How does a binder grip a helical surface where greasy side chains lie among charged and polar ones? Covering the first kind is generally favorable, but burying the second costs energy unless their hydrogen bonds to water are replaced. That is the problem facing a nanobody against a Sel1 repeat family protein from Akkermansiaceae.

The target sequence, possibly one domain of the protein: MKDDSETEYELGAKAFREGRAGEGAEHLRRAAFAGHAEAQNQLARIYFAQTRSRDDIGRLEAAAQSGDHVAMFVLAMCFIDGKLIDKDTDKAMTVLQHAAKRGNLMAASMLRGTQAS

The starting nanobody: DVQLVESGGGLVHPGGSLRLSCAASGRTSGLLTMGWFRQAPGKDREFVAAIFLITGTTYYADSVQGRFTISRDNDKNSVYLQMNSLKPEDTAVYYCAAPDIGSGRLGSESYYYWGRGTQVTVSS

Predicted structure:
Amino acid sequence: MKDDSETEYELGAKAFREGRAGEGAEHLRRAAFAGHAEAQNQLARIYFAQTRSRDDIGRLEAAAQSGDHVAMFVLAMCFIDGKLIDKDTDKAMTVLQHAAKRGNLMAASMLRGTQAS
Amino acid sequence: DVQLVESGGGLVHPGGSLRLSCAASGRTSGLLTMGWFRQAPGKDREFVAAIFLITGTTYYADSVQGRFTISRDNDKNSVYLQMNSLKPEDTAVYYCAAPDIGSGRLGSESYYYWGRGTQVTVSS
């Protein structure tokens, strides 16, 4: 049985195919926050594409503070790579823990992967 | 795990200025936002100002807009509140506070970490 997150994901995909990027992103966000794994991945890619300079970090910071766990994930990656903001692995790991607690599957997967050795 | 320590309070005449400081220590890696609240005798705590620590974006209560300025120094894990054109109505205990990541709310129930407060008295 298809759940509401899969329906939202499909509506987003349709809107993107038809050139309605804003509508597509809104559906994708709803699917991602409902726990849809591919929606979370695609939303993260959109956030990465929109984050080209230090000024763009403000949208991620505000979204993360308000509970957007996909923004938390992307912000953590910015702290890890150190290209737009100073590298801060300790803060990145803390932000990932918060993202995972809120249902971010990419953050949860990364945290499990860091326990090797 | 996070400790917030305020300083800089005192007594000033109406129209004067004060600068409050708040130093954060401990596990500060979990902080994205810091802010100031105040509580006058017999009143509820009220929001004064907040700052996002990465970008420096600021928010102010209407009652202090244009008179107070919040700023931060991330190297010192500190935020500051410059209070100008002080009025008797600004008399209160001022608290430094910080929310957990993800709360997003400006109300006091969203802020998890609190300092002990510093008294500001504006009197002629």

Positions are numbered straight along each chain, with no antibody scheme. All structures and changes in binding here are predictions, and none has been measured. Each mutant is compared with the reference, the best design so far.

## Tryptophan at 103

Is there room for S103W in the binder's CDR3, where serine only grazes target Q65? Predicted affinity is lower, and the mutant has no reliable docked position. The large indole may crowd a loop whose backbone lies against Q65.

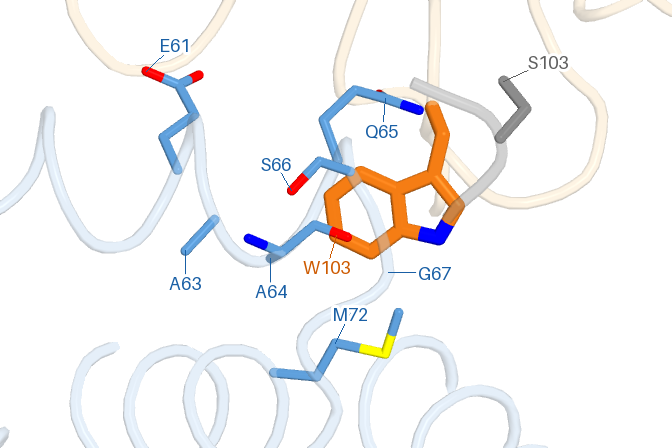
S103W overlaid on the reference pose near target A64, Q65 and S66, with the old side chain gray, the new one orange and target residues blue. Dashes in these pictures mark polar contacts in a single prediction; the discussion ignores those that don't recur across predictions.

## Serine at 32

Binder L32, in CDR1, rests against target L75, so what does L32S do? It is expected to give a weaker binder, and its placement on the target is uncertain. A small, polar serine probably cannot replace the hydrophobic contact.

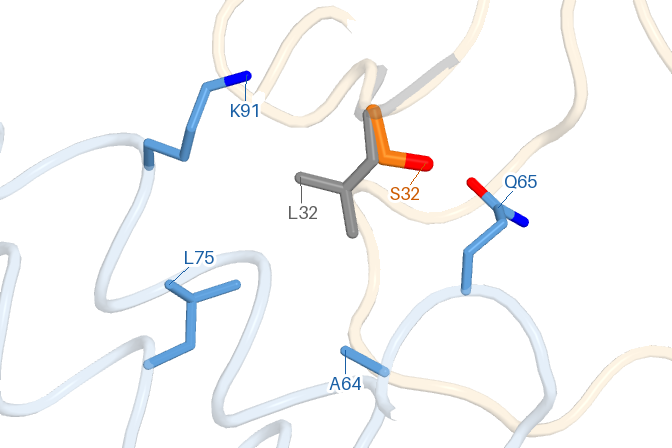
L32S superimposed on the reference pose, with target Q65, L75 and K91.

## Changes in CDR1 and CDR3

How do S29Y, L32M and G104E fare together? Binder S29 touches target K91 and hydrogen-bonds to T94, L32 meets target L75, and G104 pairs its backbone with that of target Q65.

The combination is predicted to destabilize the complex. No clear binding mode emerges, and this mutant alone cannot tell us which substitution is responsible.

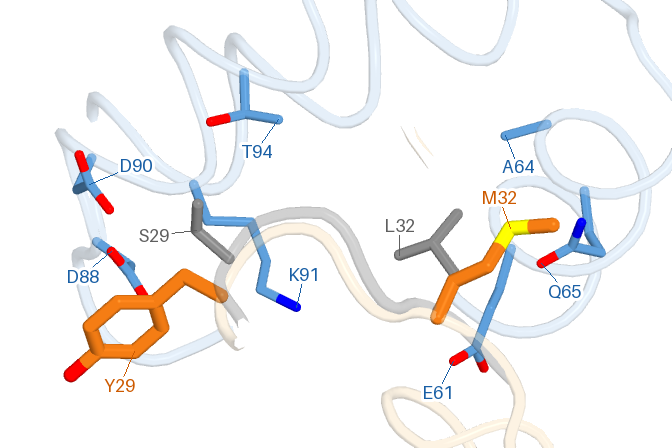
S29Y and L32M overlaid on the reference pose near target Q65, D90, K91 and T94.

## Histidine at 54

Can I54H work in CDR2? The binder's isoleucine lies against target E61, L75, F79 and I85, and its backbone hydrogen-bonds to E61. The substitution is expected to reduce affinity, and the docking becomes doubtful. A flat, polar imidazole is probably a poor match for this largely hydrophobic patch.

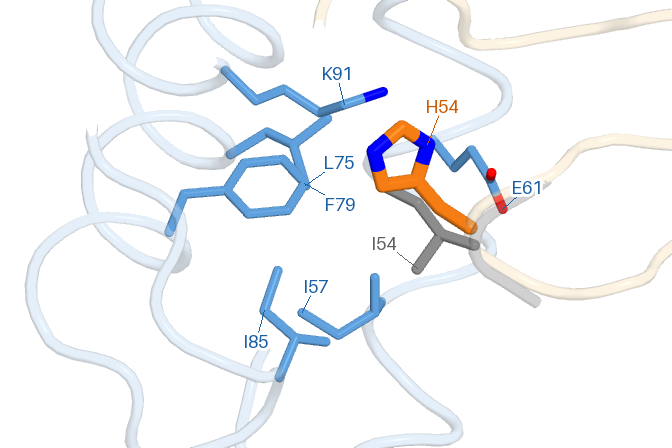
I54H laid onto the reference pose among target E61, L75, F79 and I85.

## Glycine at 32

What if L32G removes the binder side chain that touches target L75? This is predicted to be harmful, with no dependable model of the complex. As with serine, lost nonpolar bulk is a likely cause, and glycine may also loosen the loop.

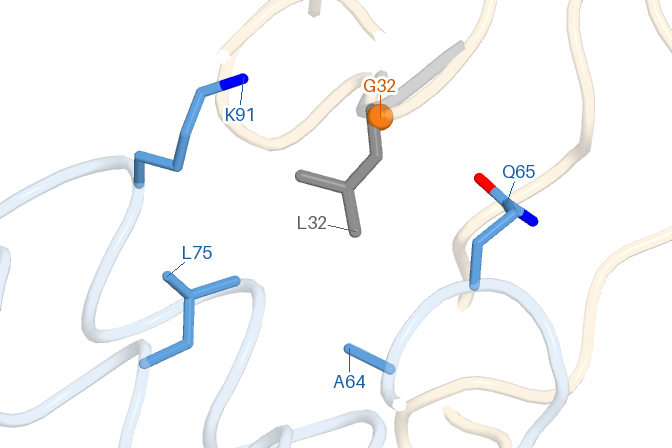
L32G on the reference pose, beside target Q65, L75 and K91.

## Tyrosine at 29

What does S29Y do by itself, replacing the binder serine that touches target K91 and hydrogen-bonds to T94? The mutant is expected to be a weaker binder, and its pose is uncertain. Tyrosine's hydroxyl may sit too far out to make the same bond. This substitution could have contributed to the earlier triple mutant's result, though that does not clear its partners.

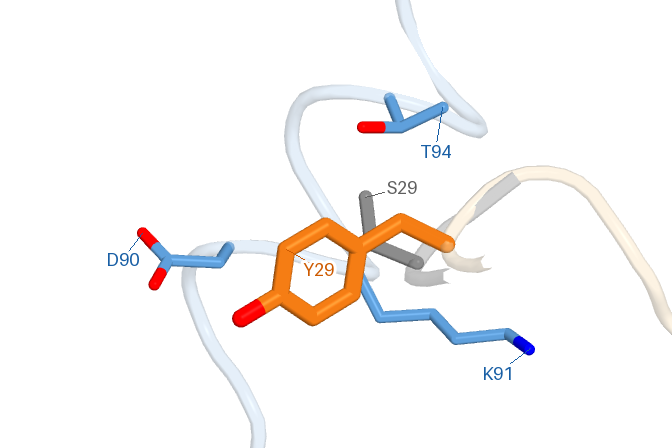
S29Y near target D90, K91 and T94.

## Three substitutions in CDR3

What happens with D100S, I101L and R105L combined? Binder D100 bonds to target Q65 through its backbone, I101 sits against target M72, V95 and H98, and R105 has no lasting contact.

Predicted affinity is higher, and this mutant becomes the reference. S100 keeps the backbone bond, L101 adds target A64 and Q65 to the isoleucine's contacts, and L105 stays clear of the target. Elsewhere, binder T55 now leans on target E61 and G104 gains a bond to Q65, while binder L32 leaves L75 and L53 loses its backbone bond to E61. Leucine may fit the hydrophobic patch more fully, but its effect cannot be separated from the removal of two charges.

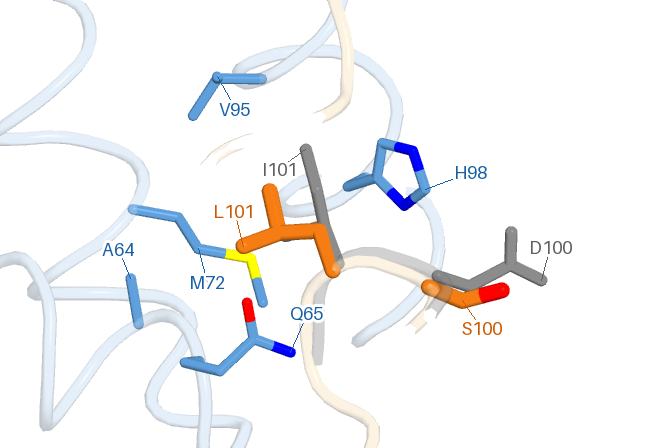
I101L and D100S with target A64, Q65, M72, V95 and H98.

## Isoleucine at 52

Binder F52, in CDR2, covers target E61, A62 and Q65, so can F52I do the same job? It is expected to reduce affinity sharply, leaving no trustworthy pose. Isoleucine branches right beside the backbone, which may be awkward against this helix.

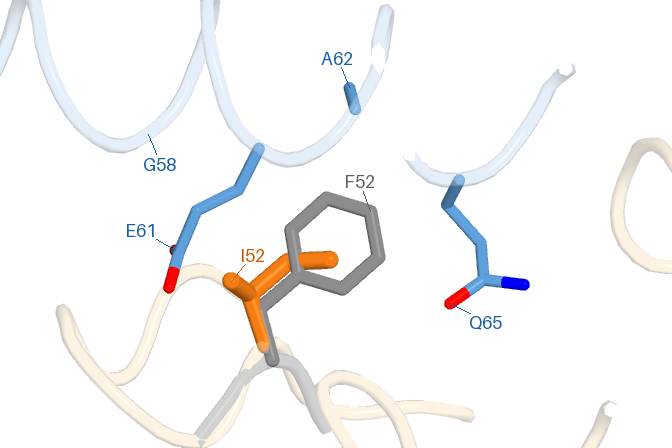
F52I facing target G58, E61, A62 and Q65.

## Leucine at 33

How does T33L affect the CDR1 site where the binder's threonine hydrogen-bonds to target Q65? The mutant is expected to be a much weaker binder and cannot be placed with confidence. Leucine has no hydroxyl to offer, and its extra bulk may crowd the glutamine.

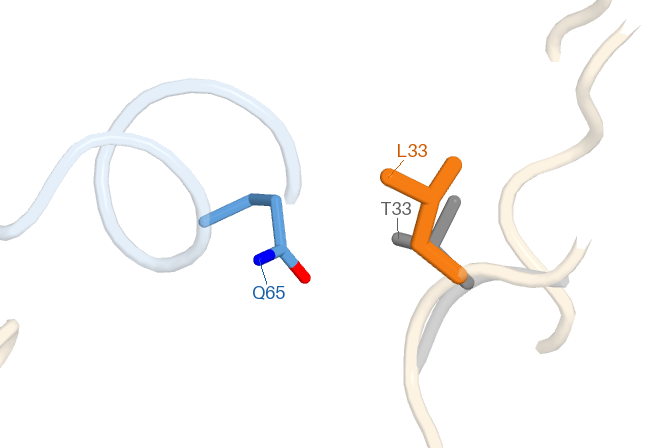
T33L overlaid on the reference pose next to target Q65.

## Leucine at 52

And what of F52L, again replacing the binder ring that covers target E61, A62 and Q65? This is predicted to stabilize the complex, and it is carried forward.

L52 keeps the contacts with E61 and A62 but not Q65, which binder L105 now reaches. Binder L53 regains its backbone bond to E61, T55 shifts its packing from E61 to target G58, and L31 loses a backbone bond to target K91. Leucine and isoleucine are isomers, so shape probably explains the contrast: like phenylalanine, leucine branches one carbon farther out, and it may let the loop settle better than the ring does.

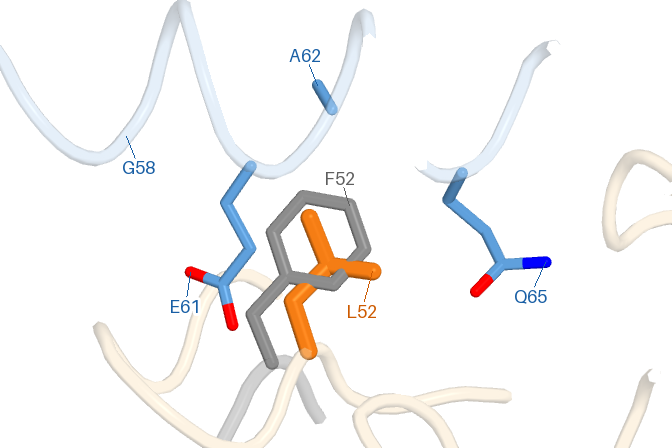
F52L with target G58, E61, A62 and Q65.

## Serine at 33

Binder T33 now both hydrogen-bonds to target Q65 and presses against it, so how does T33S compare? Predicted affinity is lower. Serine keeps the hydrogen bond but loses the packing, and binder G104 drops a bond to Q65, although L31 recovers its bond to target K91. Taken with the leucine result, this suggests that both threonine's hydroxyl and its methyl matter.

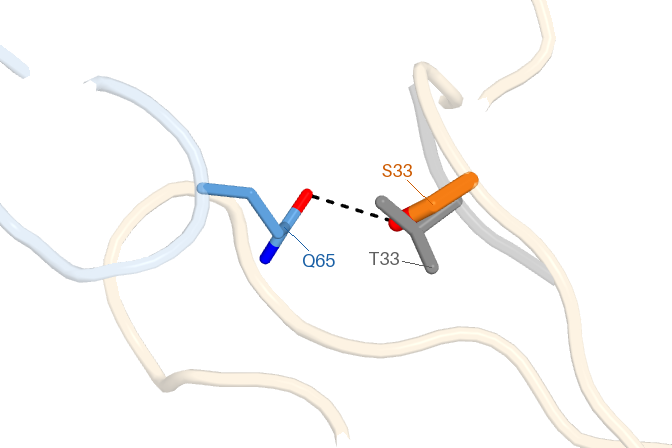
T33S beside target Q65.

## Isoleucine at 57

Does T57I matter, given that this CDR2 threonine makes no steady contact with the target? It is expected to enhance affinity and joins the reference. The binder's new isoleucine settles against target G58. Glycine leaves an open spot on a helix, which a nonpolar side chain can plausibly cover.

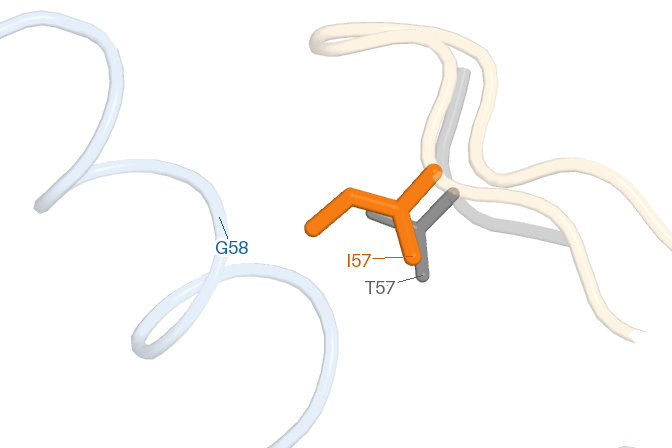
T57I next to target G58.

## Tyrosine at 102

What does G102Y do to CDR3? The binder's glycine uses its backbone to hydrogen-bond with both the backbone of target Q65 and the target's R102. The substitution is predicted to be very harmful, and the binding mode is left unresolved. A loop this close to the target may have no room for a ring.

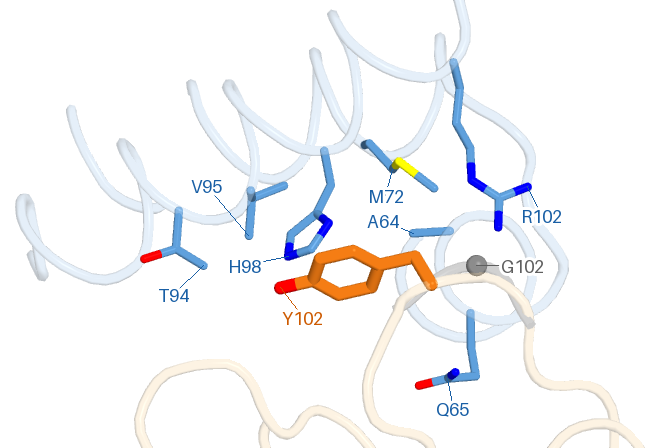
G102Y among target A64, Q65, M72, H98 and R102.

## A change in each loop

How do T33S, L52Y and G102I behave together? Binder T33 touches and bonds to target Q65, L52 lies on target E61 and A62, and G102 makes backbone bonds to target Q65 and R102.

Predicted affinity is far lower, with no convincing docked arrangement. T33S was already unfavorable alone, and isoleucine may crowd position 102, but the blame cannot be divided among the three.

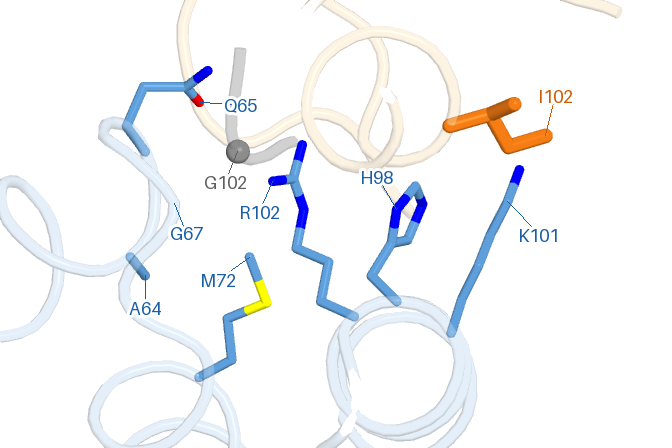
G102I overlaid on the reference pose near target Q65, M72, H98 and R102.

## Arginine at 102

Can the long, flexible side chain of G102R fit where the binder's glycine bonds to target Q65 and R102? It is predicted to destabilize the complex greatly, and no reliable pose is found. Repulsion from the target's arginine could contribute. Since uncharged tyrosine also fares badly, the simpler inference is that the site needs glycine's small size or backbone freedom.

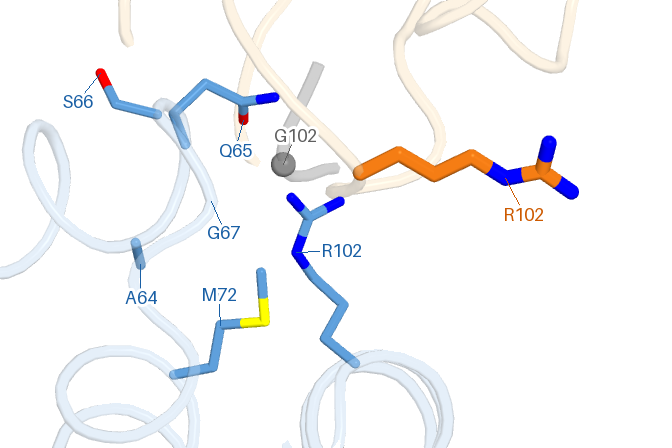
G102R near target A64, Q65, M72 and R102.

## Phenylalanine at 32

What does L32F do, now that the binder's leucine only brushes target E61, Q65, L75, K91 and V95? The mutant is expected to be a stronger binder and becomes the reference.

The ring packs against target K91, T94 and V95. Binder L52 now touches Q65 and S103 bonds to it, while S29 loses its bond to T94, T33 its packing on Q65, and G104 its backbone pairing with Q65. Phenylalanine probably fills space that leucine left open, consistent with the earlier results for serine and glycine.

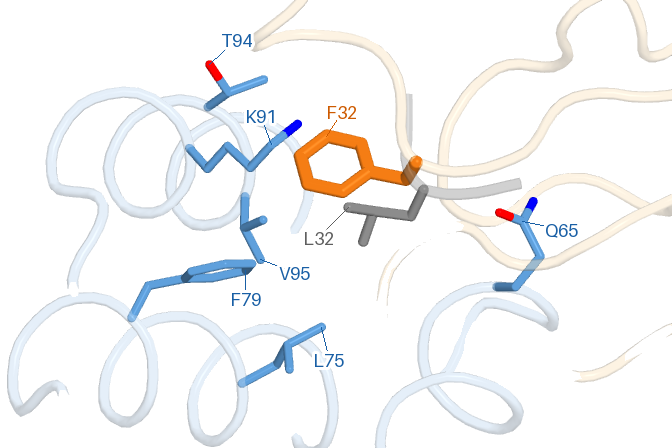
L32F with target L75, F79, K91, T94 and V95.

## What the target asks for

The best design overall carries L32F, F52L, T57I, D100S, I101L and R105L. Its modelled interface is confident, and its predicted affinity is far higher than that of the starting nanobody.

Its sequence: DVQLVESGGGLVHPGGSLRLSCAASGRTSGLFTMGWFRQAPGKDREFVAAILLITGITYYADSVQGRFTISRDNDKNSVYLQMNSLKPEDTAVYYCAAPSLGSGLLGSESYYYWGRGTQVTVSS

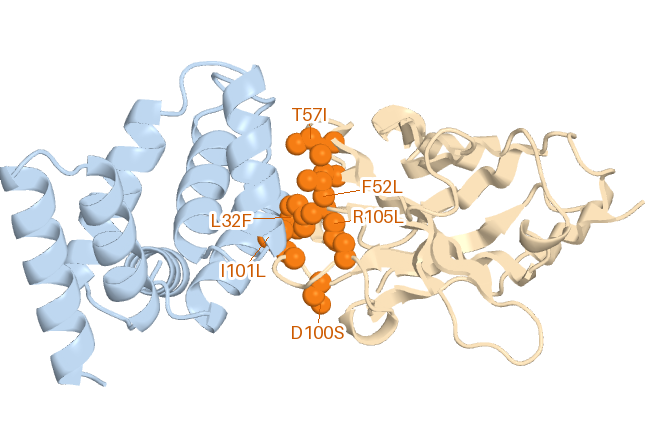
The final complex, with the target pale blue, the binder pale orange and side chains that differ from the start as orange spheres.

The predictions favor well-shaped nonpolar side chains around two polar anchors, target E61 and Q65. On the binder, that means phenylalanine at 32 against K91, T94 and V95, leucine at 52 over E61 and A62, isoleucine at 54 against L75 and F79, and isoleucine at 57 over G58. Leucine at 101 covers M72, V95 and H98, though it was introduced only as part of a group.

The anchors are held largely by the binder's backbone, with positions 53 to 55 bonding to E61 and positions 100, 102 and 103 to Q65. The side chains of binder T55 and T33 add bonds to E61 and Q65, respectively. Threonine is favored at 33 and glycine at 102.

The predictions argue against very small residues at binder position 32, isoleucine at 52, histidine at 54, leucine or serine at 33, and bulky side chains at 29, 102 and 103. Added bulk appears to pay where it covers open surface, and to cost where the loops already hydrogen-bond closely with the target.